Mutating a minibinder against heme oxygenase

The surface that the binder covers on Methylocystis echinoides heme oxygenase is built mostly from helices, and it mixes nonpolar side chains with histidines and positively charged residues. The binder, 68 residues long, meets it with strands, a loop and a helix. Every structure and every effect on binding described here comes from computation, not from experiment.

Target sequence: MRGASLRERLRAETAAIHARLHRHPALSAAASGKIDADGYRALLMRLYGFHRAFETCIGDFVRFEDGPARSDLLASDLEALGLTSDERRAIPLCSALAPCSSGAEALGALYVVEGSALGGAQIARALRSAASSPASVTGYRFFSNDGASRPGWKELLARLEAIRDPQEECAAIAGAVSTFRAFEEWM

Starting binder sequence: MSKLVVDLGDTKAYDNGDNRYTVVTPYGTFEVEYYSPMFWSYDGEADTDDDEAMQLLLDAMDEIRRLR

In silico complex, binder last:
């Protein structure tokens, strides 16, 4: 093989951050079905602050199909948990995210966010099957990824694989790393 | 060196080392990487838009997590 693929480089460059997030208390509790309602609401509020900011940072570089953004799903879940509109407006937004400079950088950033979809689905199943569910049936839309508008994971991987310019490859890696560092620091 | 670590009958998962797994289902095969509780990636020949295939993949992931 002449060199590592872009996907292999993305994996390698984010590995240390992944290892540190492995021990994240709230995400681990959610994944094991052992998070209570207060903890679940706090987790969703933190995720809302990240995804609202992320969606601004991606801007116009990536067009989404019809459907709700991930922050819209989070807002719906928080409303189902009893959060008022005023309380939602008061949720701090992640300030460490910078606007993307190119489409390649945006694709790299999306790699990080979309890489959470499968794990999110697993979390939703764990929470719904828990002996003491932390929310009503309509409070798991974000983790279930219900109807979210975005390129699917396979489409995202295909677009990343289509990048051939080394400068664009570096931009995609930079986008992934900077996004994931912001997520780790925020969460 | 692949090692069978999950056997749910029609769904099997093999540990390939380095946090990588092959999940074999009646609908096809997924290549899965575990990074952290929320961050998994996957690729494969199975139709990942098929709800039945996705549920079998999630079943295997539940068991992989319990091994972790």
């Amino acid at each position: 093989m002449r060199g590592a693929s872009l996907r292999e480089r993305l994996r390698a460059e984010t590995a240390a951050i992944h290892a540190r997030l492995h021990r994240h208390p709230a995400l681990s509790a959610a994944a094991s079905g052992k998070i209570d309602a207060d903890g679940y609401r706090a987790l969703l509020m933190r995720l809302y602050g990240f995804h609202r900011a992320f969606e601004t940072c991606i801007g116009d570089f990536v067009r989404f199909e019809d459907g709700p953004a991930r922050s819209d799903l989070l807002a719906s879940d928080l409303e189902a948990l009893g959060l008022t509109s005023d309380e939602r407006r008061a949720i701090p937004l992640c300030s460490a995210l910078a606007p993307c400079s190119s489409g390649a950088e945006a694709l790299g950033a999306l790699y990080v966010v979309e890489g959470s979809a499968l794990g999110g689905a697993q979390i939703a199943r764990a929470l719904r099957s828990a002996a003491s569910s932390p929310a009503s049936v309509t409070g798991y839309r974000f983790f279930s990824n219900d109807g979210a508008s975005r390129p699917g994971w396979k489409e995202l991987l295909a677009r990343l694989e289509a990048i051939r310019d080394p400068q664009e490859e570096c931009a995609a890696i930079a986008g992934a790393v900077s996004t994931f560092r912001a997520f780790e620091e925020w969460m | 060196m692949s090692k069978l670590v999950v056997d749910l009958g029609d769904t099997k998962a093999y540990d390939n080392g380095d946090n990588r797994y092959t999940v074999v289902t009646p609908y096809g095969t997924f290549e899965v990487e575990y990074y952290s509780p929320m961050f998994w990636s996957y690729d494969g020949e199975a139709d990942t838009d098929d709800d039945e295939a996705m549920q079998l993949l999630l079943d295997a992931m539940d068991e992989i997590r319990r091994l972790r």

Each mutant is made from, and compared with, the best design so far, called the reference. Mutations are always in the binder.

Q: Is predicted binding tighter or looser after F39->S/M61->W?

A: Looser. In the reference, strand residue F39 nestles among target H18, L21, S116, F180 and F183, while helix residue M61 lies against target L118 and Q122. The mutant cannot be placed reliably, so its contacts are unknown. Serine may leave a largely nonpolar pocket empty and tryptophan may crowd its neighbours, but the two effects cannot be separated.

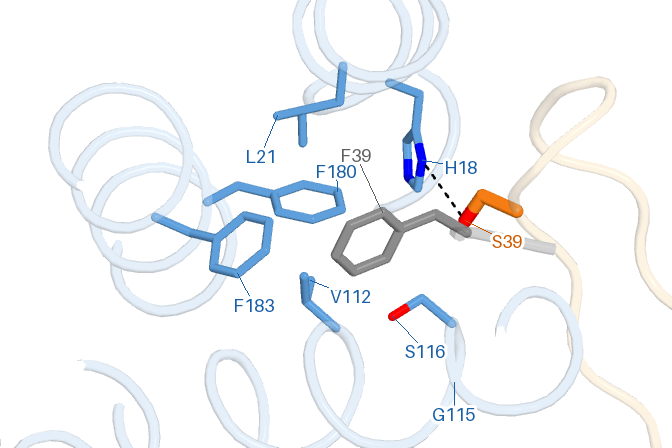
F39->S beside target H18, L21, S116, F180 and F183, with the old side chain gray, the new one orange and target residues blue. In every panel, a dashed line is a polar contact in that particular model; only those that persist from model to model count as bonds in the text.

Q: Is Y35->E/D43->Q likely to strengthen binding?

A: No, it is predicted to weaken it greatly. Both positions lie on strands, where Y35 rests against target H18 and D43 forms a salt bridge with target R7. No dependable pose emerges for the mutant. Giving up an aromatic ring and a charge pair could each be costly.

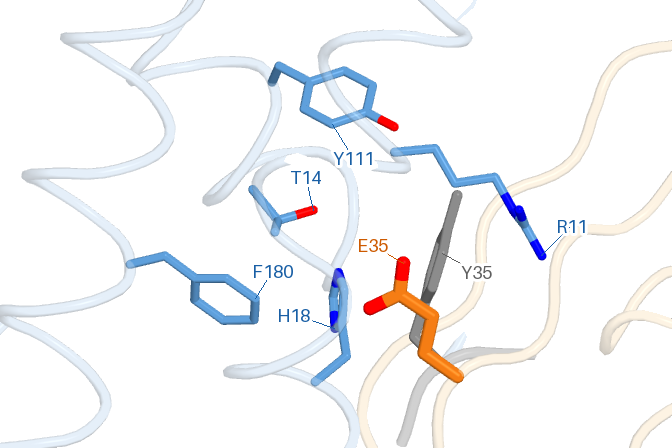
Y35->E, with the mutant laid onto the earlier design's pose, near target R11, H18 and Y111.

Q: Does E33->D hurt the starting design's predicted binding?

A: Yes, it does. Strand residue E33 makes a salt bridge with target R11. Aspartate keeps the charge but is one methylene shorter, so it may reach less well in this setting. That remains a guess, because the mutant's placement is uncertain.

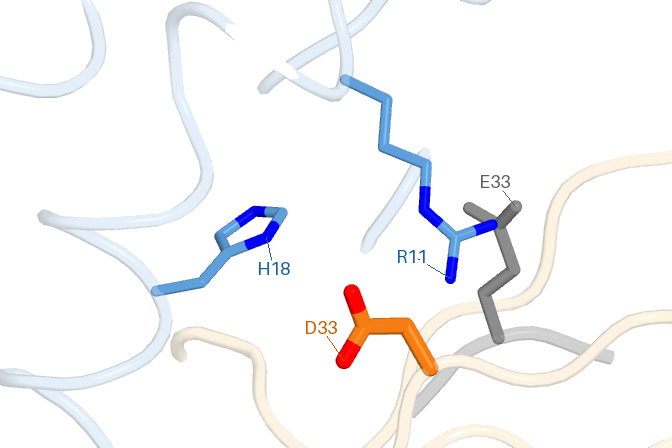
E33->D near target R11 and H18.

Q: How do Y35->P/L58->I affect the computed thermodynamic favourability of binding?

A: It goes down steeply. Y35 again gives up the ring that meets target H18, and helix residue L58 normally fits against target A121, Q122 and R125. There is no trustworthy structure to inspect. Proline removes a backbone NH from a strand and isoleucine branches close to the helix backbone, so either could be responsible.

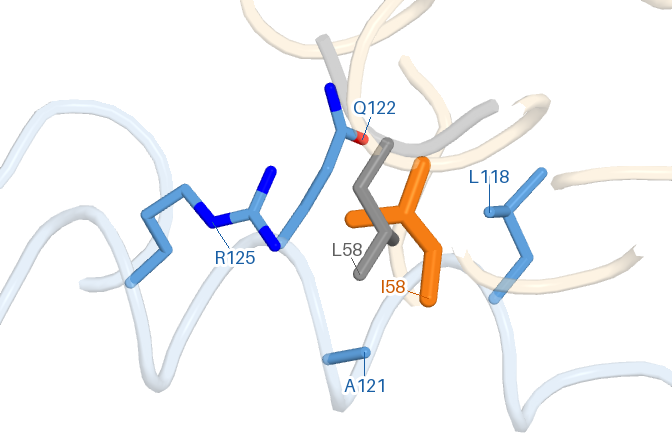
L58->I beside target L118, A121, Q122 and R125.

Q: Is predicted binding to the target enhanced by D43->H?

A: No, it is greatly diminished, and the model finds no reliable arrangement for the complex. Histidine is mostly uncharged at neutral pH and cannot replace the salt bridge from D43 to target R7. This single mutation suggests that the negative charge matters, which fits the earlier mutant carrying glutamine here.

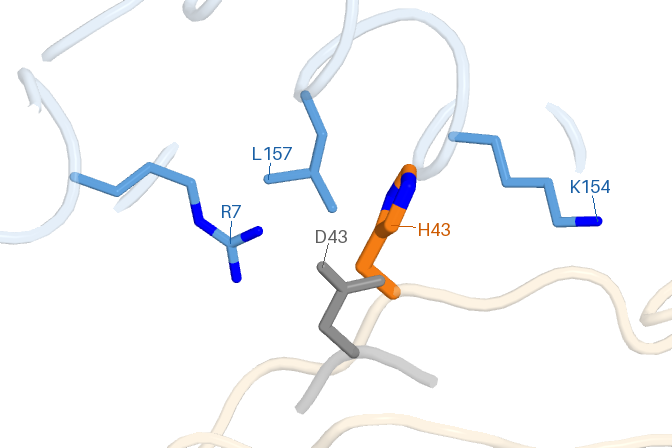
D43->H near target R7, K154 and L157.

Q: Does F39->Y favour or disfavour binding in the model?

A: It strongly disfavours binding. Tyrosine adds only a hydroxyl to the ring lying among target H18, L21, S116, F180 and F183, yet the pose becomes uncertain. Perhaps the pocket has no room or hydrogen-bond partner for that group. So far all mutants have been set aside, and the starting design remains the reference.

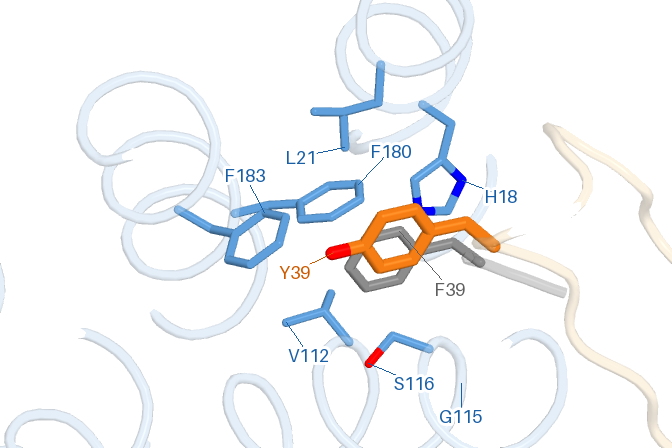
F39->Y among target H18, L21, S116, F180 and F183.

Q: Should we expect tighter or looser binding after R20->Q/S41->I?

A: Tighter, and both strand mutations are carried forward. R20 puts a positive charge against target R11, whereas neutral Q20 only grazes it. S41 hardly reaches target W153, whereas I41 makes nonpolar contact with target L118. Less repulsion and better packing are both plausible causes, and neither is tested alone.

The interface also rearranges. Binder F39 gains a backbone hydrogen bond to target Q122, binder Y42 and D47 meet target R11 and K154 respectively, and binder P37 leaves target H22.

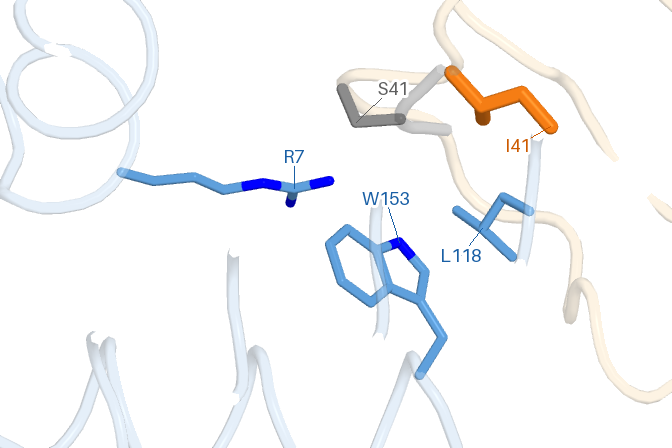
S41->I near target R7, L118 and W153.

Q: Is S36->P likely to strengthen binding?

A: No, it is probably neutral. This loop position only brushes target H22, whether it holds serine or proline. Binder Q20 picks up contact and a hydrogen bond with target R11, but with no net predicted benefit. The reference stays as it is.

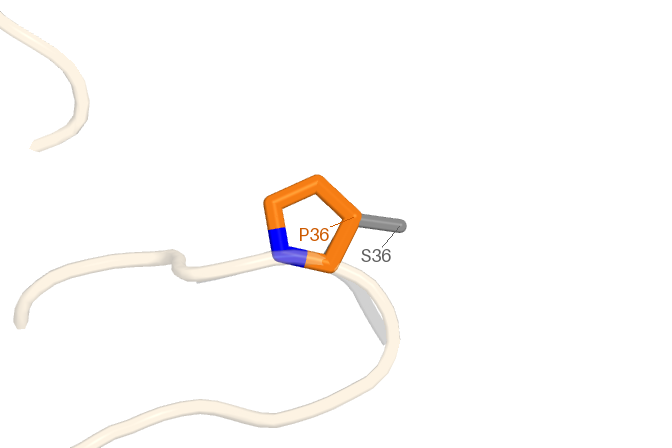
S36->P, with no target residue close enough to be drawn.

Q: Does S36->P/G44->A hurt predicted binding?

A: No, it helps, and the pair joins the reference. P36 still only skims target H22. On the strand, G44 is marginally in touch with target R7, and A44 just as marginally with target W153 and K154. Since proline alone is neutral, alanine appears to make the difference, at least alongside P36. These faint contacts do not explain the gain, though replacing a flexible glycine may steady the strand.

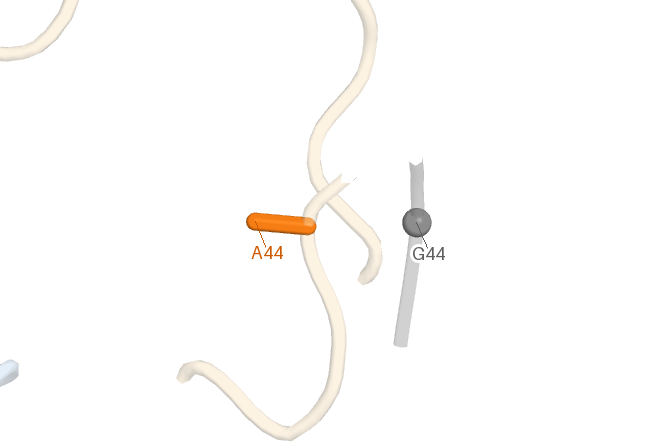
G44->A, with no target residue near enough to show.

Q: What does Q55->E do to the modelled favourability of binding?

A: It goes up, and E55 is kept. In the binder's helix, Q55 hydrogen-bonds to target R125. Glutamate, of nearly the same shape, makes a salt bridge and a backbone hydrogen bond with that arginine. The added charge pairing probably outweighs the loss of contact between binder W40 and target S116.

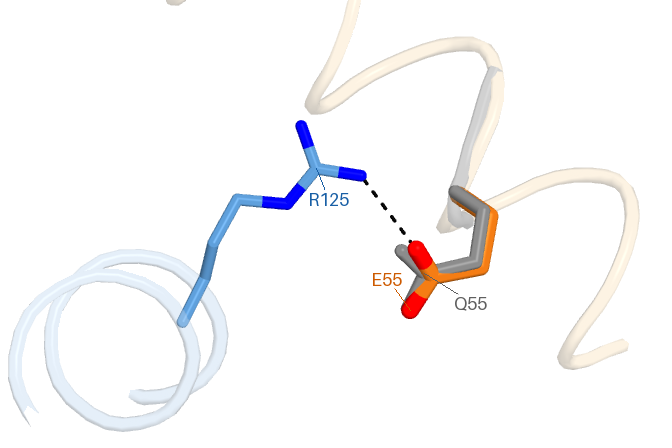
Q55->E beside target R125.

Q: Is binding expected to be enhanced by M38->I/Y42->W?

A: No, diminished, so neither is kept. Strand residue M38 now lies among target H22, A31, Q122 and I123, with a backbone hydrogen bond to H22. I38 retains only A31, and binder Y35 also loses its backbone bond to H22. Along the strand, W42 keeps the tyrosine's contact with target R11 and adds target H18. The lost contacts point toward the shorter, branched isoleucine, but the pairing leaves blame unsettled.

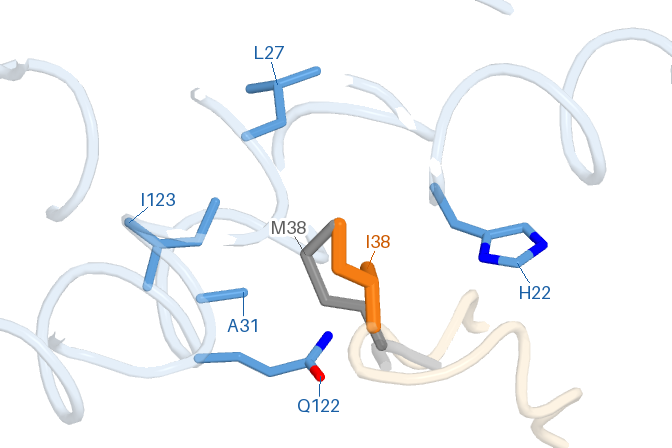
M38->I among target H22, L27, A31, Q122 and I123.

Q: Would R65->Y be predicted to favour or disfavour binding?

A: It disfavours binding heavily and is dropped. R65 reaches from the helix to hydrogen-bond with target Q122, while tyrosine finds no lasting partner. Binder residues 37 to 39 shuffle their contacts, and binder E33 loses its salt bridge to target R11. The long, flexible arginine may help hold the whole binder in position.

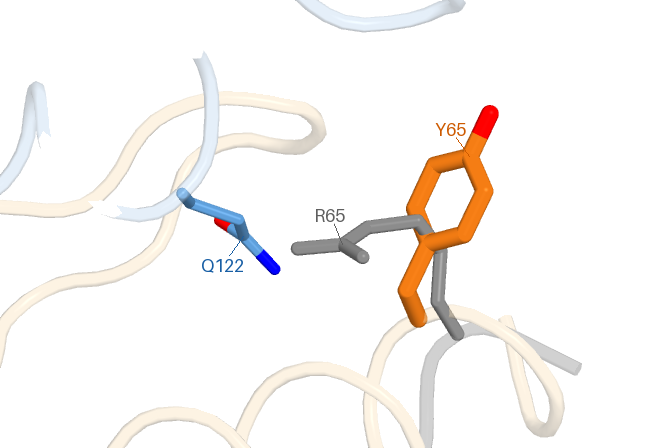
R65->Y near target Q122.

Q: Is modelled binding tighter or looser after D59->P?

A: Much looser, so D59 stays. Its salt bridge with target R125 shrinks to a glancing contact. Despite some new packing elsewhere, backbone hydrogen bonds from binder M38 to target H22 and from binder E45 to target K154 also disappear. Proline both removes the charge and tends to disrupt a helix, and both probably contribute.

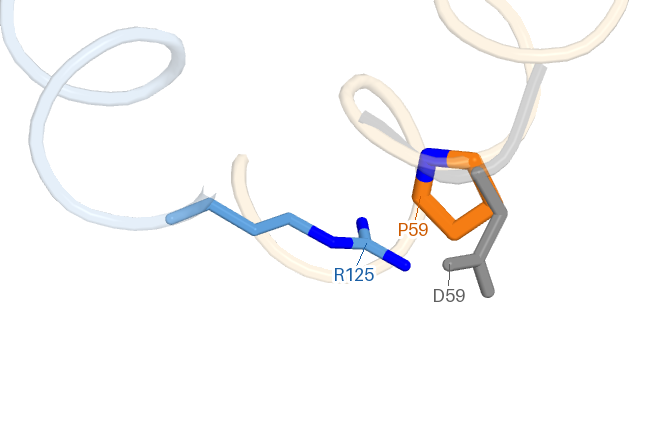
D59->P beside target R125.

Q: On the current reference, is E33->D likely to strengthen binding?

A: Yes, likely, and D33 is carried forward. The salt bridge with target R11 survives, while binder W40 gains contact with target W153 and binder Y42 with target R7. This same mutation is predicted to weaken the starting design. Presumably the intervening changes, which include removing R20 from beside target R11, create a geometry that suits the shorter acid.

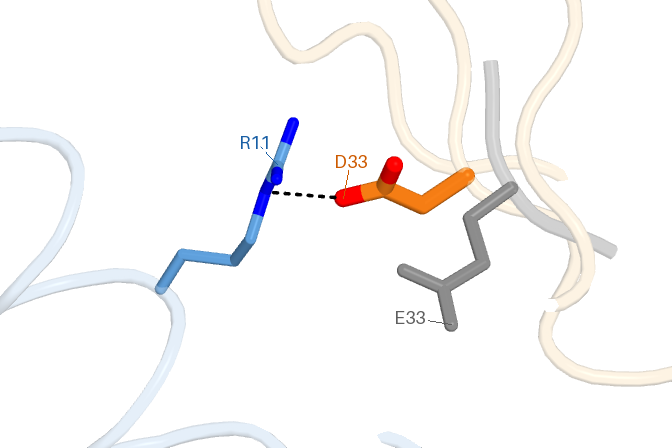
E33->D beside target R11.

Q: Does M38->Y/F39->L hurt binding in the calculation?

A: Yes, badly, and both are discarded. M38 touches target H22, A31 and I123, but Y38 instead meets target L21 and S116, hydrogen-bonding to the latter, and the backbone bond to H22 is gone. L39 lies against target G119, without the packing and backbone bond that F39 has with target Q122. Binder M61 and R65 lose Q122 as well. The strand seems to be reseated less favourably, though either mutation could be the cause.

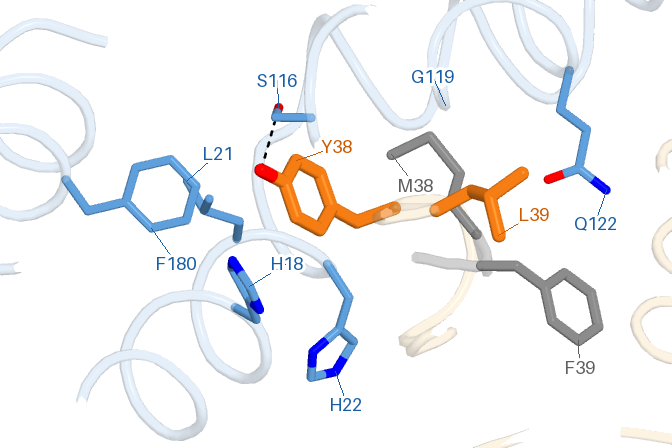
M38->Y/F39->L near target L21, H22, S116, G119 and Q122.

Q: How is the predicted favourability of binding affected by D33->Q?

A: It falls sharply, so D33 remains. The salt bridge with target R11 becomes an ordinary hydrogen bond. Binder Q20 and Y42 also hydrogen-bond to R11, but binder Y35 loses target A15, P37 loses target H22, and M38 loses its backbone bond to H22. Several neutral partners apparently cannot replace a well-placed negative charge.

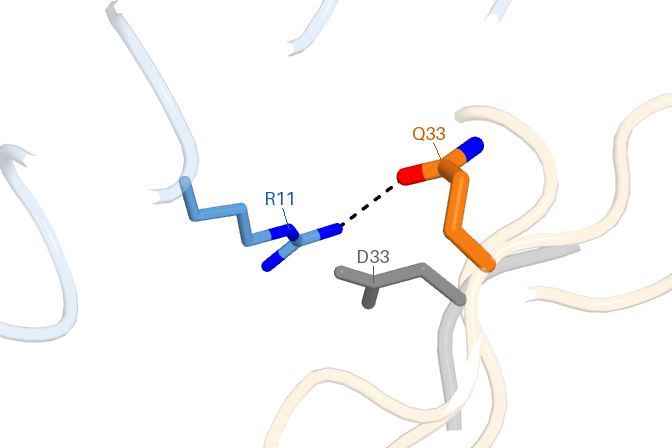
D33->Q beside target R11.

Q: Is computed binding enhanced by M38->Q?

A: No, it is much diminished. Methionine's packing against target H22, A31 and I123 and its backbone bond to H22 give way to faint contacts with H22, L27, A31, G119 and Q122. Binder W40 also loses target W153. Glutamine is similar in length but polar. Taken with the isoleucine and tyrosine mutants, this suggests that the site prefers a slender, flexible, nonpolar chain.

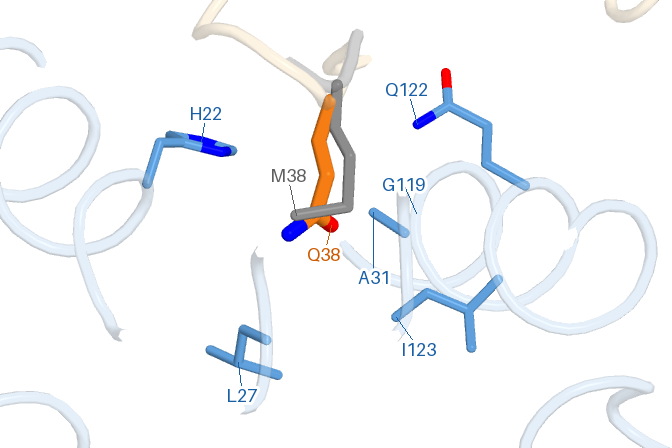
M38->Q among target H22, L27, A31, G119, Q122 and I123.

The best design overall is therefore the reference carrying R20->Q/E33->D/S36->P/S41->I/G44->A/Q55->E. It is predicted to bind far better than the start, and its interface is modelled with confidence.

Final binder sequence: MSKLVVDLGDTKAYDNGDNQYTVVTPYGTFEVDYYPPMFWIYDAEADTDDDEAMELLLDAMDEIRRLR

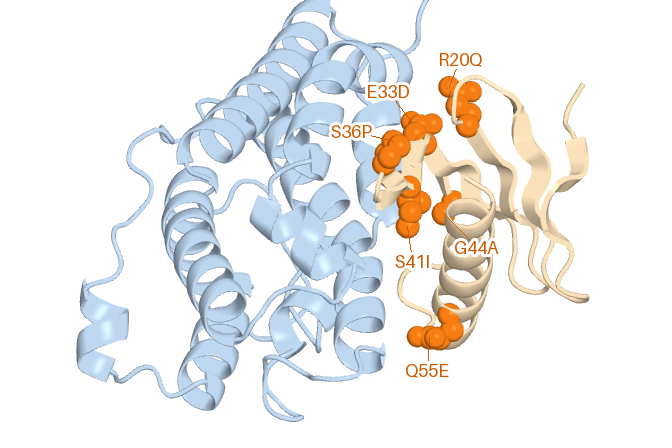
The whole final complex, with the target pale blue, the binder pale orange and side chains that differ from the start as orange spheres.

What does this target want from a binder? The predictions favour acids facing its arginines: binder D33 at target R11, D43 at R7, and E55, D59 and D62 around R125. Binder D49 also pairs with target R150, although it is never varied.

Between those charges, the models favour nonpolar and aromatic side chains. Binder Y35 lies along target A15, H18, A19 and H22, M38 against H22, A31 and I123, and I41 against L118. The unvaried binder W40 sits among target H18, Y111, G115 and W153. Target Q122 is held by binder F39, L58 and M61 and by a hydrogen bond from R65.

The predictions argue against neutralising the acids at binder positions 33 and 43, putting proline at 59, or replacing M38, F39 or R65 with the residues tried. More tentatively, they discourage a positive charge beside target R11. Finally, as position 33 shows, the preferred side-chain length can depend on the rest of the design, so a rejected mutation may deserve another try once the interface has changed.